Designing a nanobody against FliS

The target is FliS, a bacterial flagellar secretion chaperone. The site is a helical surface where leucines and a tryptophan lie among charged and polar side chains, so a binder must cover nonpolar patches while accommodating the polar groups beside them. All structures and binding effects described here are computed predictions, not measurements.

Target sequence: MNQYGAKAYHKTSVETASKEKILLMLYEACIRNLKRCKLAMEQKNYAEKGMALGKAQDIINELSNSLNHEVGGDLSRQLEALYLHMFQTTTKANMDNDPTKIEHCIKLLETLYDGWKVAVAQIKPDAAKGIK

Starting nanobody: QVQLQESGGGLVQAGGSLRLSCAASGTIGSIFSSGWYRQAPGKEREFVATIIFDDVTLYADSVKGRFTISRDNAKNTVYLQMNSLKPEDTAVYYCAVILLRSLGYDYWGQGTQVTVSS

Predicted structure:
Amino acid sequence: MNQYGAKAYHKTSVETASKEKILLMLYEACIRNLKRCKLAMEQKNYAEKGMALGKAQDIINELSNSLNHEVGGDLSRQLEALYLHMFQTTTKANMDNDPTKIEHCIKLLETLYDGWKVAVAQIKPDAAKGIK
Amino acid sequence: QVQLQESGGGLVQAGGSLRLSCAASGTIGSIFSSGWYRQAPGKEREFVATIIFDDVTLYADSVKGRFTISRDNAKNTVYLQMNSLKPEDTAVYYCAVILLRSLGYDYWGQGTQVTVSS
Repeated sequence: MNQYGAKAYHKTSVETASKEKILLMLYEACIRNLKRCKLAMEQKNYAEKGMALGKAQDIINELSNSLNHEVGGDLSRQLEALYLHMFQTTTKANMDNDPTKIEHCIKLLETLYDGWKVAVAQIKPDAAKGIK
Repeated sequence: QVQLQESGGGLVQAGGSLRLSCAASGTIGSIFSSGWYRQAPGKEREFVATIIFDDVTLYADSVKGRFTISRDNAKNTVYLQMNSLKPEDTAVYYCAVILLRSLGYDYWGQGTQVTVSS
């Protein structure tokens, strides 16, 4: 087998992302932007704060809109309520320039992220069915 | 193995109060949510209340303002304070828990009977 064959397969595997990987990537991006928002609040960098918060809240909305309530049952309704709570909490944090509310939402997302990583590693389709 | 044990049920007159408890034991790890469901004779099981982490509480419309869900993280115990009880609250009450390590899977208790006499 020559080196050409191995390189061709690398391109194919890189181009496919699973629904579960996309979910984890959204969590990572949301957490990253909330951390940027928190730092910007502490530095009184209001332009950076607004941009980072906007990106984080767009991701929270995407997570909420991706829920499949016909398949996800109680979990999807509970996740929807929690995403709304985080959107409202970060909105209040922005109005009050309160980084402690941002930190709270970061911790909630990090905790959920760890839970999803375990569920994804076990290859349990039912755990992912609450997301469209 | 996770085990849920409900307690605090019983017979009470209409207008009275009860406090249900659900203790979780075994290899539970971190809890995403804890909740209460009920099933009256001849009816399907219905949602009553849920607490998500310590941040969000959800209630069925039929119990809002009368029931309060809370939890004690140190004891891995969730409570349902039931006030102004009505005969239509008569049911077997079940505790249900979703763990962070197994999102999408509910663990259920055996249930506790609540009977509200007129």

Residues are numbered sequentially along each chain, not by an antibody scheme. At the start, the binder's CDR1 meets target Leu75, Gln78 and Leu79, CDR2 runs from target Gln78 to Leu112, and CDR3 reaches target Trp116. Binder Tyr37, in the framework, hydrogen bonds to target Asp74. Every change is made in the binder, on the running best.

Trial 1 is Leu103→Val, in CDR3, where the leucine touches target Leu75, Gly115 and Trp116. The variant is expected to be a much weaker binder. Valine keeps Leu75 and Trp116 but loses Gly115. One carbon shorter, it probably fills this nonpolar space less completely.

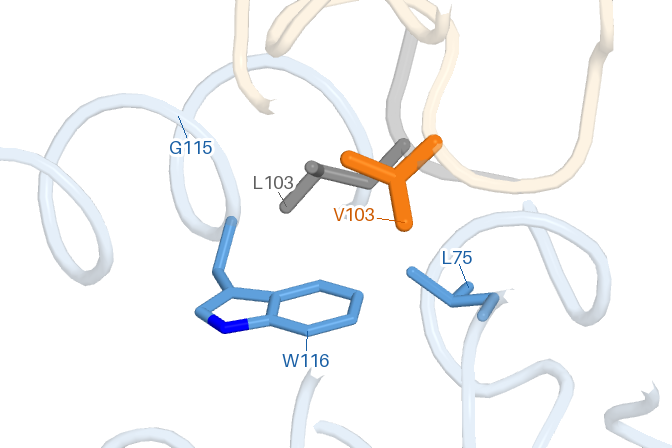
Leu103→Val beside target Leu75, Gly115 and Trp116, with the old side chain gray, the new one orange and target residues blue. Throughout, dashed lines are the polar contacts of just the one model drawn; the text follows the consensus of the predictions, so the two can differ.

Trial 2, Asp55→Gly, alters a CDR2 residue that rests against target His85 and Leu108 and hydrogen bonds to His104. It comes out far behind in the prediction, and the binder cannot be placed reliably. Glycine removes a carboxylate suited to the histidines and may also loosen the loop.

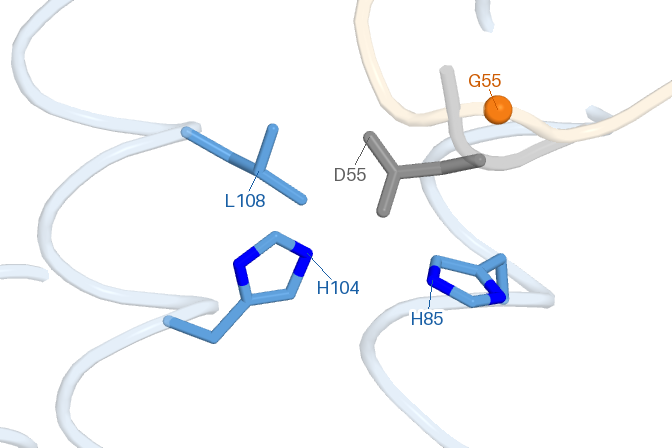
Asp55→Gly laid onto the earlier design's pose, with target His85, His104 and Leu108.

Trial 3 combines Phe32→Val + Ser33→Lys in CDR1. The phenylalanine sits among target Leu75, Gln78, Leu79, Leu82 and Leu112, and the serine hydrogen bonds to Gln78. By the model, this variant is far less likely to bind, and its position is uncertain. A gap among the leucines or crowding by the lysine could be responsible; the two cannot be separated.

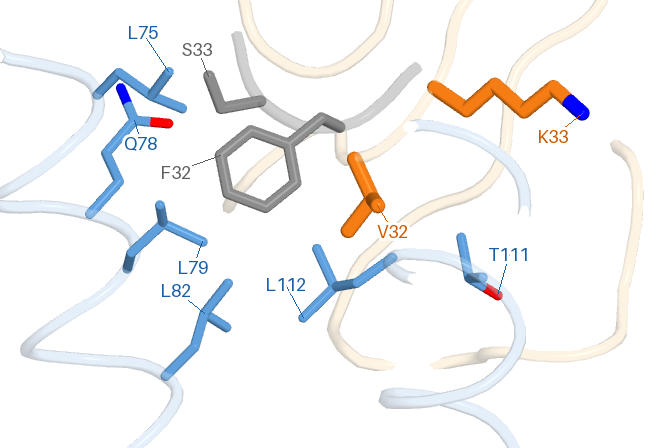
Phe32→Val + Ser33→Lys with target Leu75, Gln78, Leu79, Leu82 and Leu112.

Trial 4 makes Ile98→Arg + Gly104→Ser in CDR3. The isoleucine contacts target Leu75, while the glycine only grazes Leu75, Asp126 and Ala127. The pair is expected to help and joins the running best. Arg98 still lies against Leu75, and Ser104 finds no lasting partner. Arginine might ease the repulsion between binder Asp106 and target Asp74, but the contacts do not explain the gain or assign it to either change.

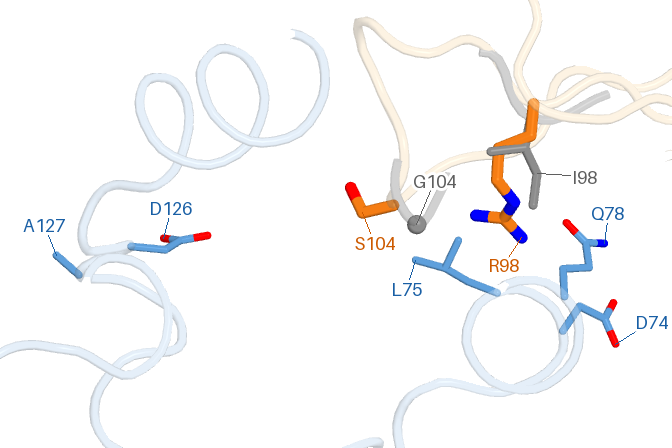
Ile98→Arg + Gly104→Ser with target Asp74, Leu75, Asp126 and Ala127.

Trial 5 is Leu58→Glu, at a CDR2 leucine that touches target Gln78 and Ala81 in the running best. Predicted binding is much weaker. Glutamate retains only Ala81, although binder Asp55 settles closer to target His104. The likely cost is shielding a charge from water against a methyl group that cannot pair with it.

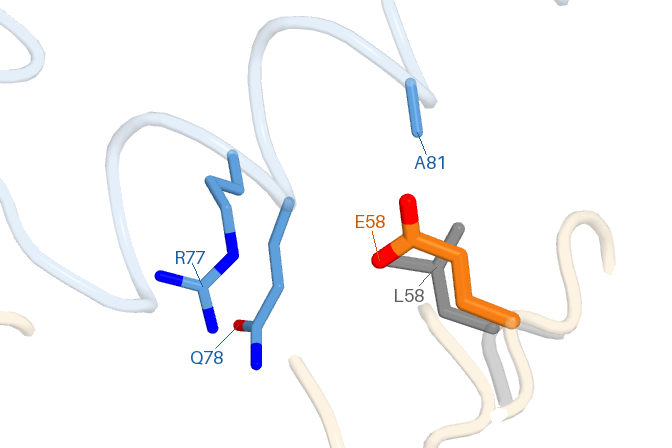
Leu58→Glu near target Arg77, Gln78 and Ala81.

In trial 6, Ile52→Leu replaces a CDR2 side chain lying against target Gln78 and Leu82. The change is expected to hurt badly, and no dependable binding arrangement emerges. Since the two residues are isomers, shape is the probable cause: branching next to the backbone may fit the surface or brace the loop.

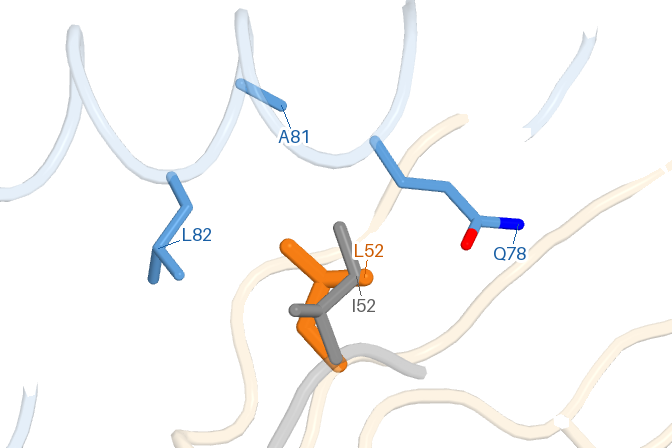
Ile52→Leu with target Gln78, Ala81 and Leu82.

Trial 7, Ser104→Leu, concerns the CDR3 serine that has no consistent target contact. The variant is expected to be a stronger binder and becomes the running best. Leucine reaches target Gln3, Gly5 and Ala119, while binder Phe32 regains target Leu82 and binder Leu103 picks up target Leu112. The larger side chain plausibly buries more nonpolar surface and helps seat the loop.

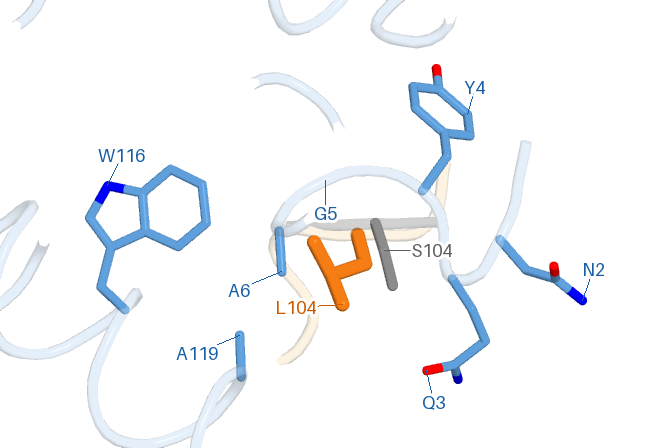
Ser104→Leu with target Gln3, Gly5, Trp116 and Ala119.

Trial 8 pairs Leu104→Gly + Tyr105→Arg. The leucine touches target Gln3, Gly5 and Ala119, and its CDR3 neighbour has no regular partner on the target. This design falls far behind in the prediction, with no trustworthy placement. Losing the leucine's packing probably contributes, though replacing the tyrosine could also disturb the loop.

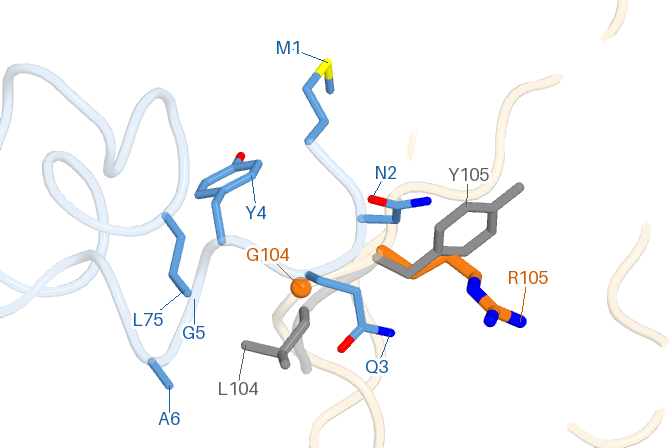
Leu104→Gly + Tyr105→Arg laid onto the earlier design's pose, with target Gln3, Gly5 and Leu75.

Trial 9 is Phe53→Ile + Leu58→Asp, both in CDR2. The phenylalanine covers target Leu82, Leu108 and Thr111, and the leucine meets Ala81. The model makes binding much less likely. Ile53 trades Thr111 for Leu112, and Asp58 loses steady contact. Binder Asp54 now hydrogen bonds to target His85 and His104, while binder Asp55 leaves His85 and binder Ile52 leaves target Leu82. The loop seems to shift; either change could contribute, and an acid at 58 has already fared poorly alone.

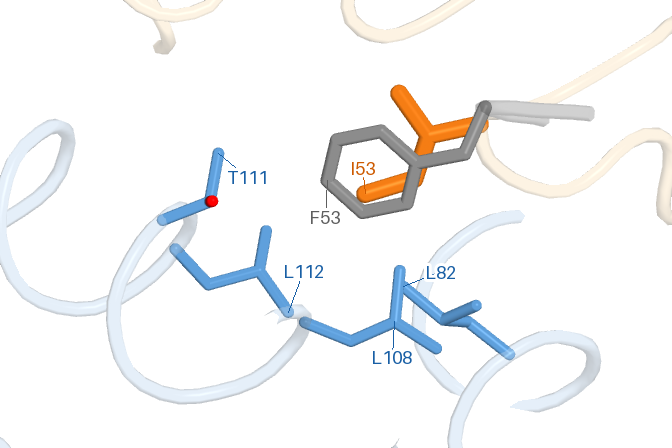
Phe53→Ile with target Leu82, Leu108, Thr111 and Leu112.

Trial 10 tests Leu104→Phe, again at the leucine beside target Gln3, Gly5 and Ala119. The prediction comes out about level, so leucine stays. The ring touches target Asn2, Gly5, Trp116 and Ala119, suggesting that this spot accepts nonpolar bulk in more than one shape.

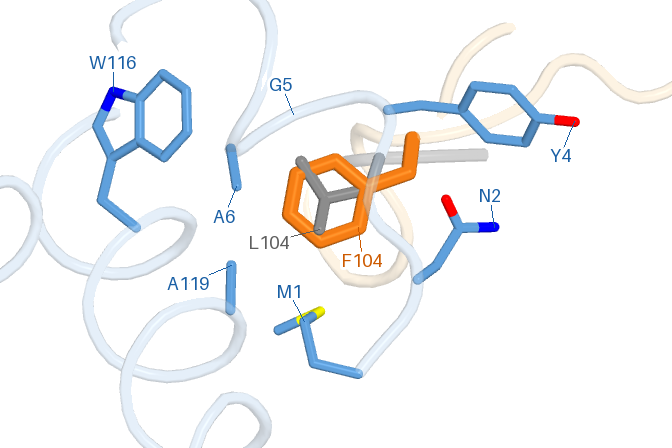
Leu104→Phe with target Asn2, Gly5, Trp116 and Ala119.

Trial 11, Phe53→His, changes the ring over target Leu82, Leu108 and Thr111. A much weaker binder is expected. Histidine keeps only Leu108, and binder Phe32, Phe47 and Val56 lose target Gln78, Arg77 and Leu82, respectively. A smaller, polar ring is probably a poor cover for these leucines.

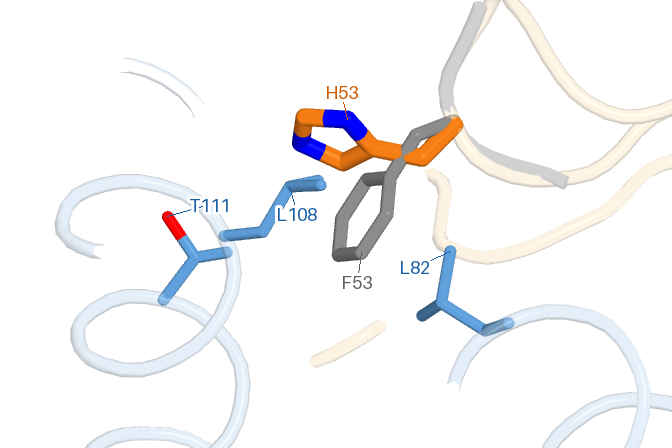
Phe53→His with target Leu82, Leu108 and Thr111.

Trial 12 introduces Asp55→Met + Leu100→Tyr. The aspartate touches target Leu108 and, in the running best, hydrogen bonds to both His85 and His104; the CDR3 leucine contacts target Thr111 and Leu112. Together they are expected to hurt greatly. Methionine touches both histidines without the hydrogen bonds, and tyrosine keeps only Thr111. Binder Phe53 picks up target Leu112, but binder Phe32 loses target Leu75. Lost polar pairing, an ill-fitting ring or both could account for the drop.

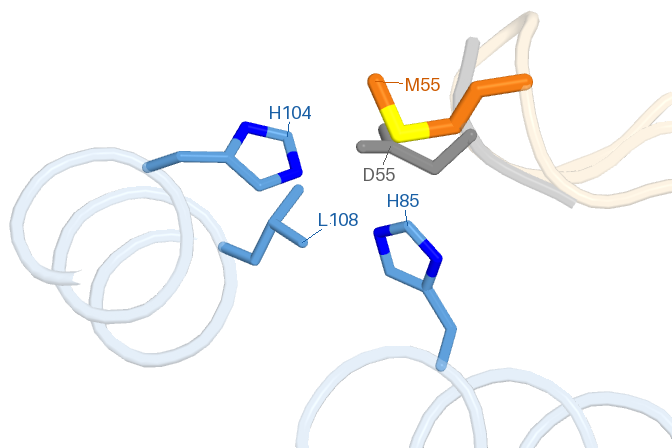
Asp55→Met with target His85, His104 and Leu108.

Trial 13 is Arg98→Tyr + Leu100→Trp, at residues touching target Leu75 and target Thr111 and Leu112, respectively. The variant lands well behind in the prediction. Tyr98 keeps Leu75, while Trp100 gives up Leu112, as tyrosine did. Binder Asp106 is no longer close to target Asp74, yet that does not rescue the design. A large ring may not fit at 100, although removing the arginine could matter too.

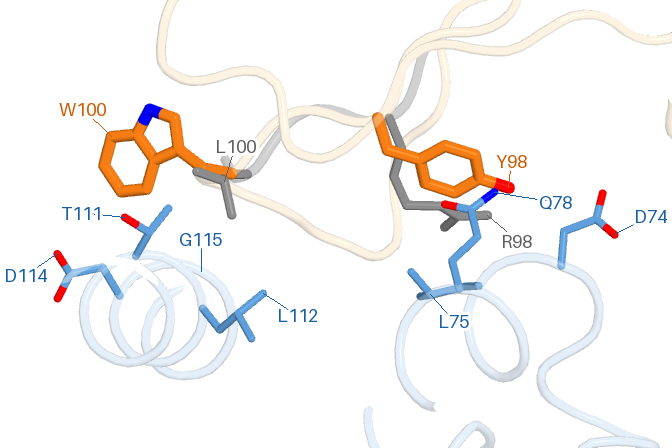
Arg98→Tyr + Leu100→Trp with target Asp74, Leu75, Thr111 and Leu112.

Trial 14 combines Phe32→Tyr + Leu104→Phe, changing the ring in the target's leucine cluster and the leucine beside target Gln3, Gly5 and Ala119. Binding is far less likely, by the model. Tyr32 loses target Leu82, Phe104 meets target Trp116, Ala119 and Ile123, and binder Leu103 leaves target Leu112. Because Leu104→Phe alone is roughly neutral, suspicion falls on Tyr32, whose hydroxyl would be costly to bury among leucines.

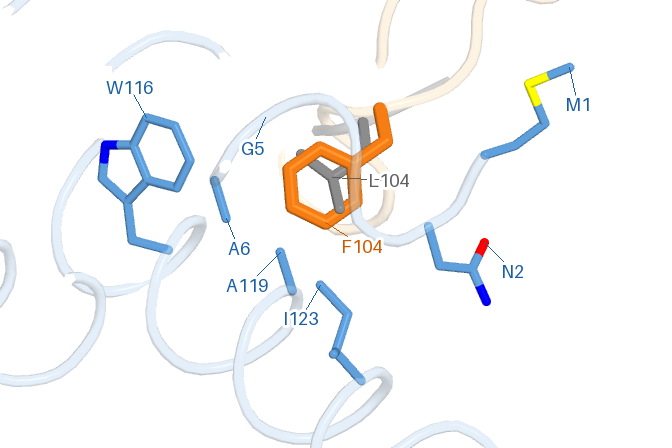
Leu104→Phe with target Trp116, Ala119 and Ile123.

Trial 15 makes Arg101→Tyr + Leu103→Ile in CDR3. The arginine just brushes target Val118 and Gln122, and the leucine now contacts target Leu112 and Trp116. This design comes out ahead in the prediction and becomes the running best. Tyr101 lies along target Asp114, Gly115 and Val118, and Ile103 touches target Leu75 and Trp116. Binder Leu100 adds target Gly115, while binder Asp55 loses its hydrogen bond to target His85. A flat ring suits the opening that a glycine leaves on a helix, and isoleucine preserves the bulk that valine lacks, but neither change is tested alone.

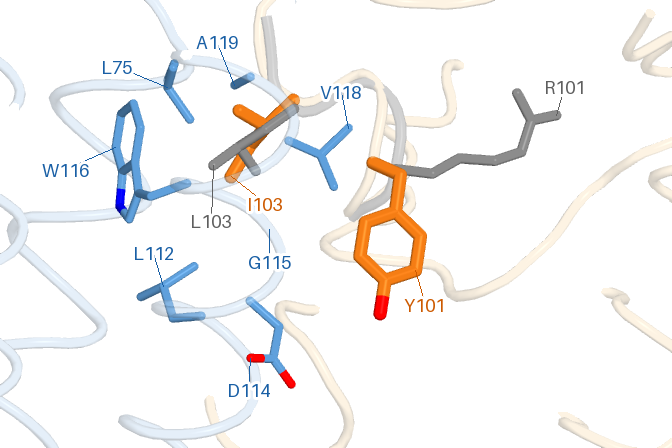
Arg101→Tyr + Leu103→Ile with target Leu75, Asp114, Gly115, Trp116 and Val118.

The best design overall carries Ile98→Arg + Arg101→Tyr + Leu103→Ile + Gly104→Leu. It is expected to be a much stronger binder than the start, and its interface is predicted with confidence. Binder Leu104 here rests against target Ile123, so its earlier contacts with the target's N-terminus may be incidental.

Final sequence: QVQLQESGGGLVQAGGSLRLSCAASGTIGSIFSSGWYRQAPGKEREFVATIIFDDVTLYADSVKGRFTISRDNAKNTVYLQMNSLKPEDTAVYYCAVRLLYSILYDYWGQGTQVTVSS

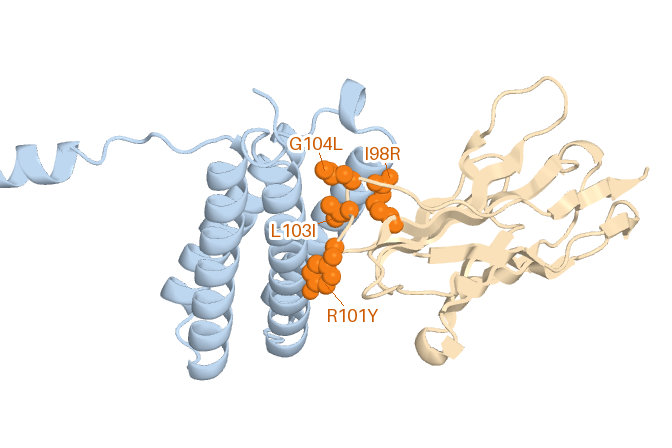
The final complex, with the target pale blue, the binder pale orange and side chains that differ from the start as orange spheres.

The predictions favor a closely fitted nonpolar core on the binder: Phe32 among target Leu75, Leu79, Leu82 and Leu112, Ile52 against target Leu82, Phe53 over target Leu108, and Leu58 on target Ala81. Around it they favor keeping the hydrogen bonds from binder Ser33 to target Gln78 and binder Asp55 to target His104, along with the untested one from binder Tyr37 to target Asp74. In CDR3, they favor a leucine-sized side chain at 103 against target Trp116 and leucine or phenylalanine at 104. Leu100, Arg98 and Tyr101 are supported only by combined changes. The predictions argue against polar rings at 32 and 53, leucine at 52, glycine at 55, acids at 58, valine at 103 and, less certainly, large aromatics at 100.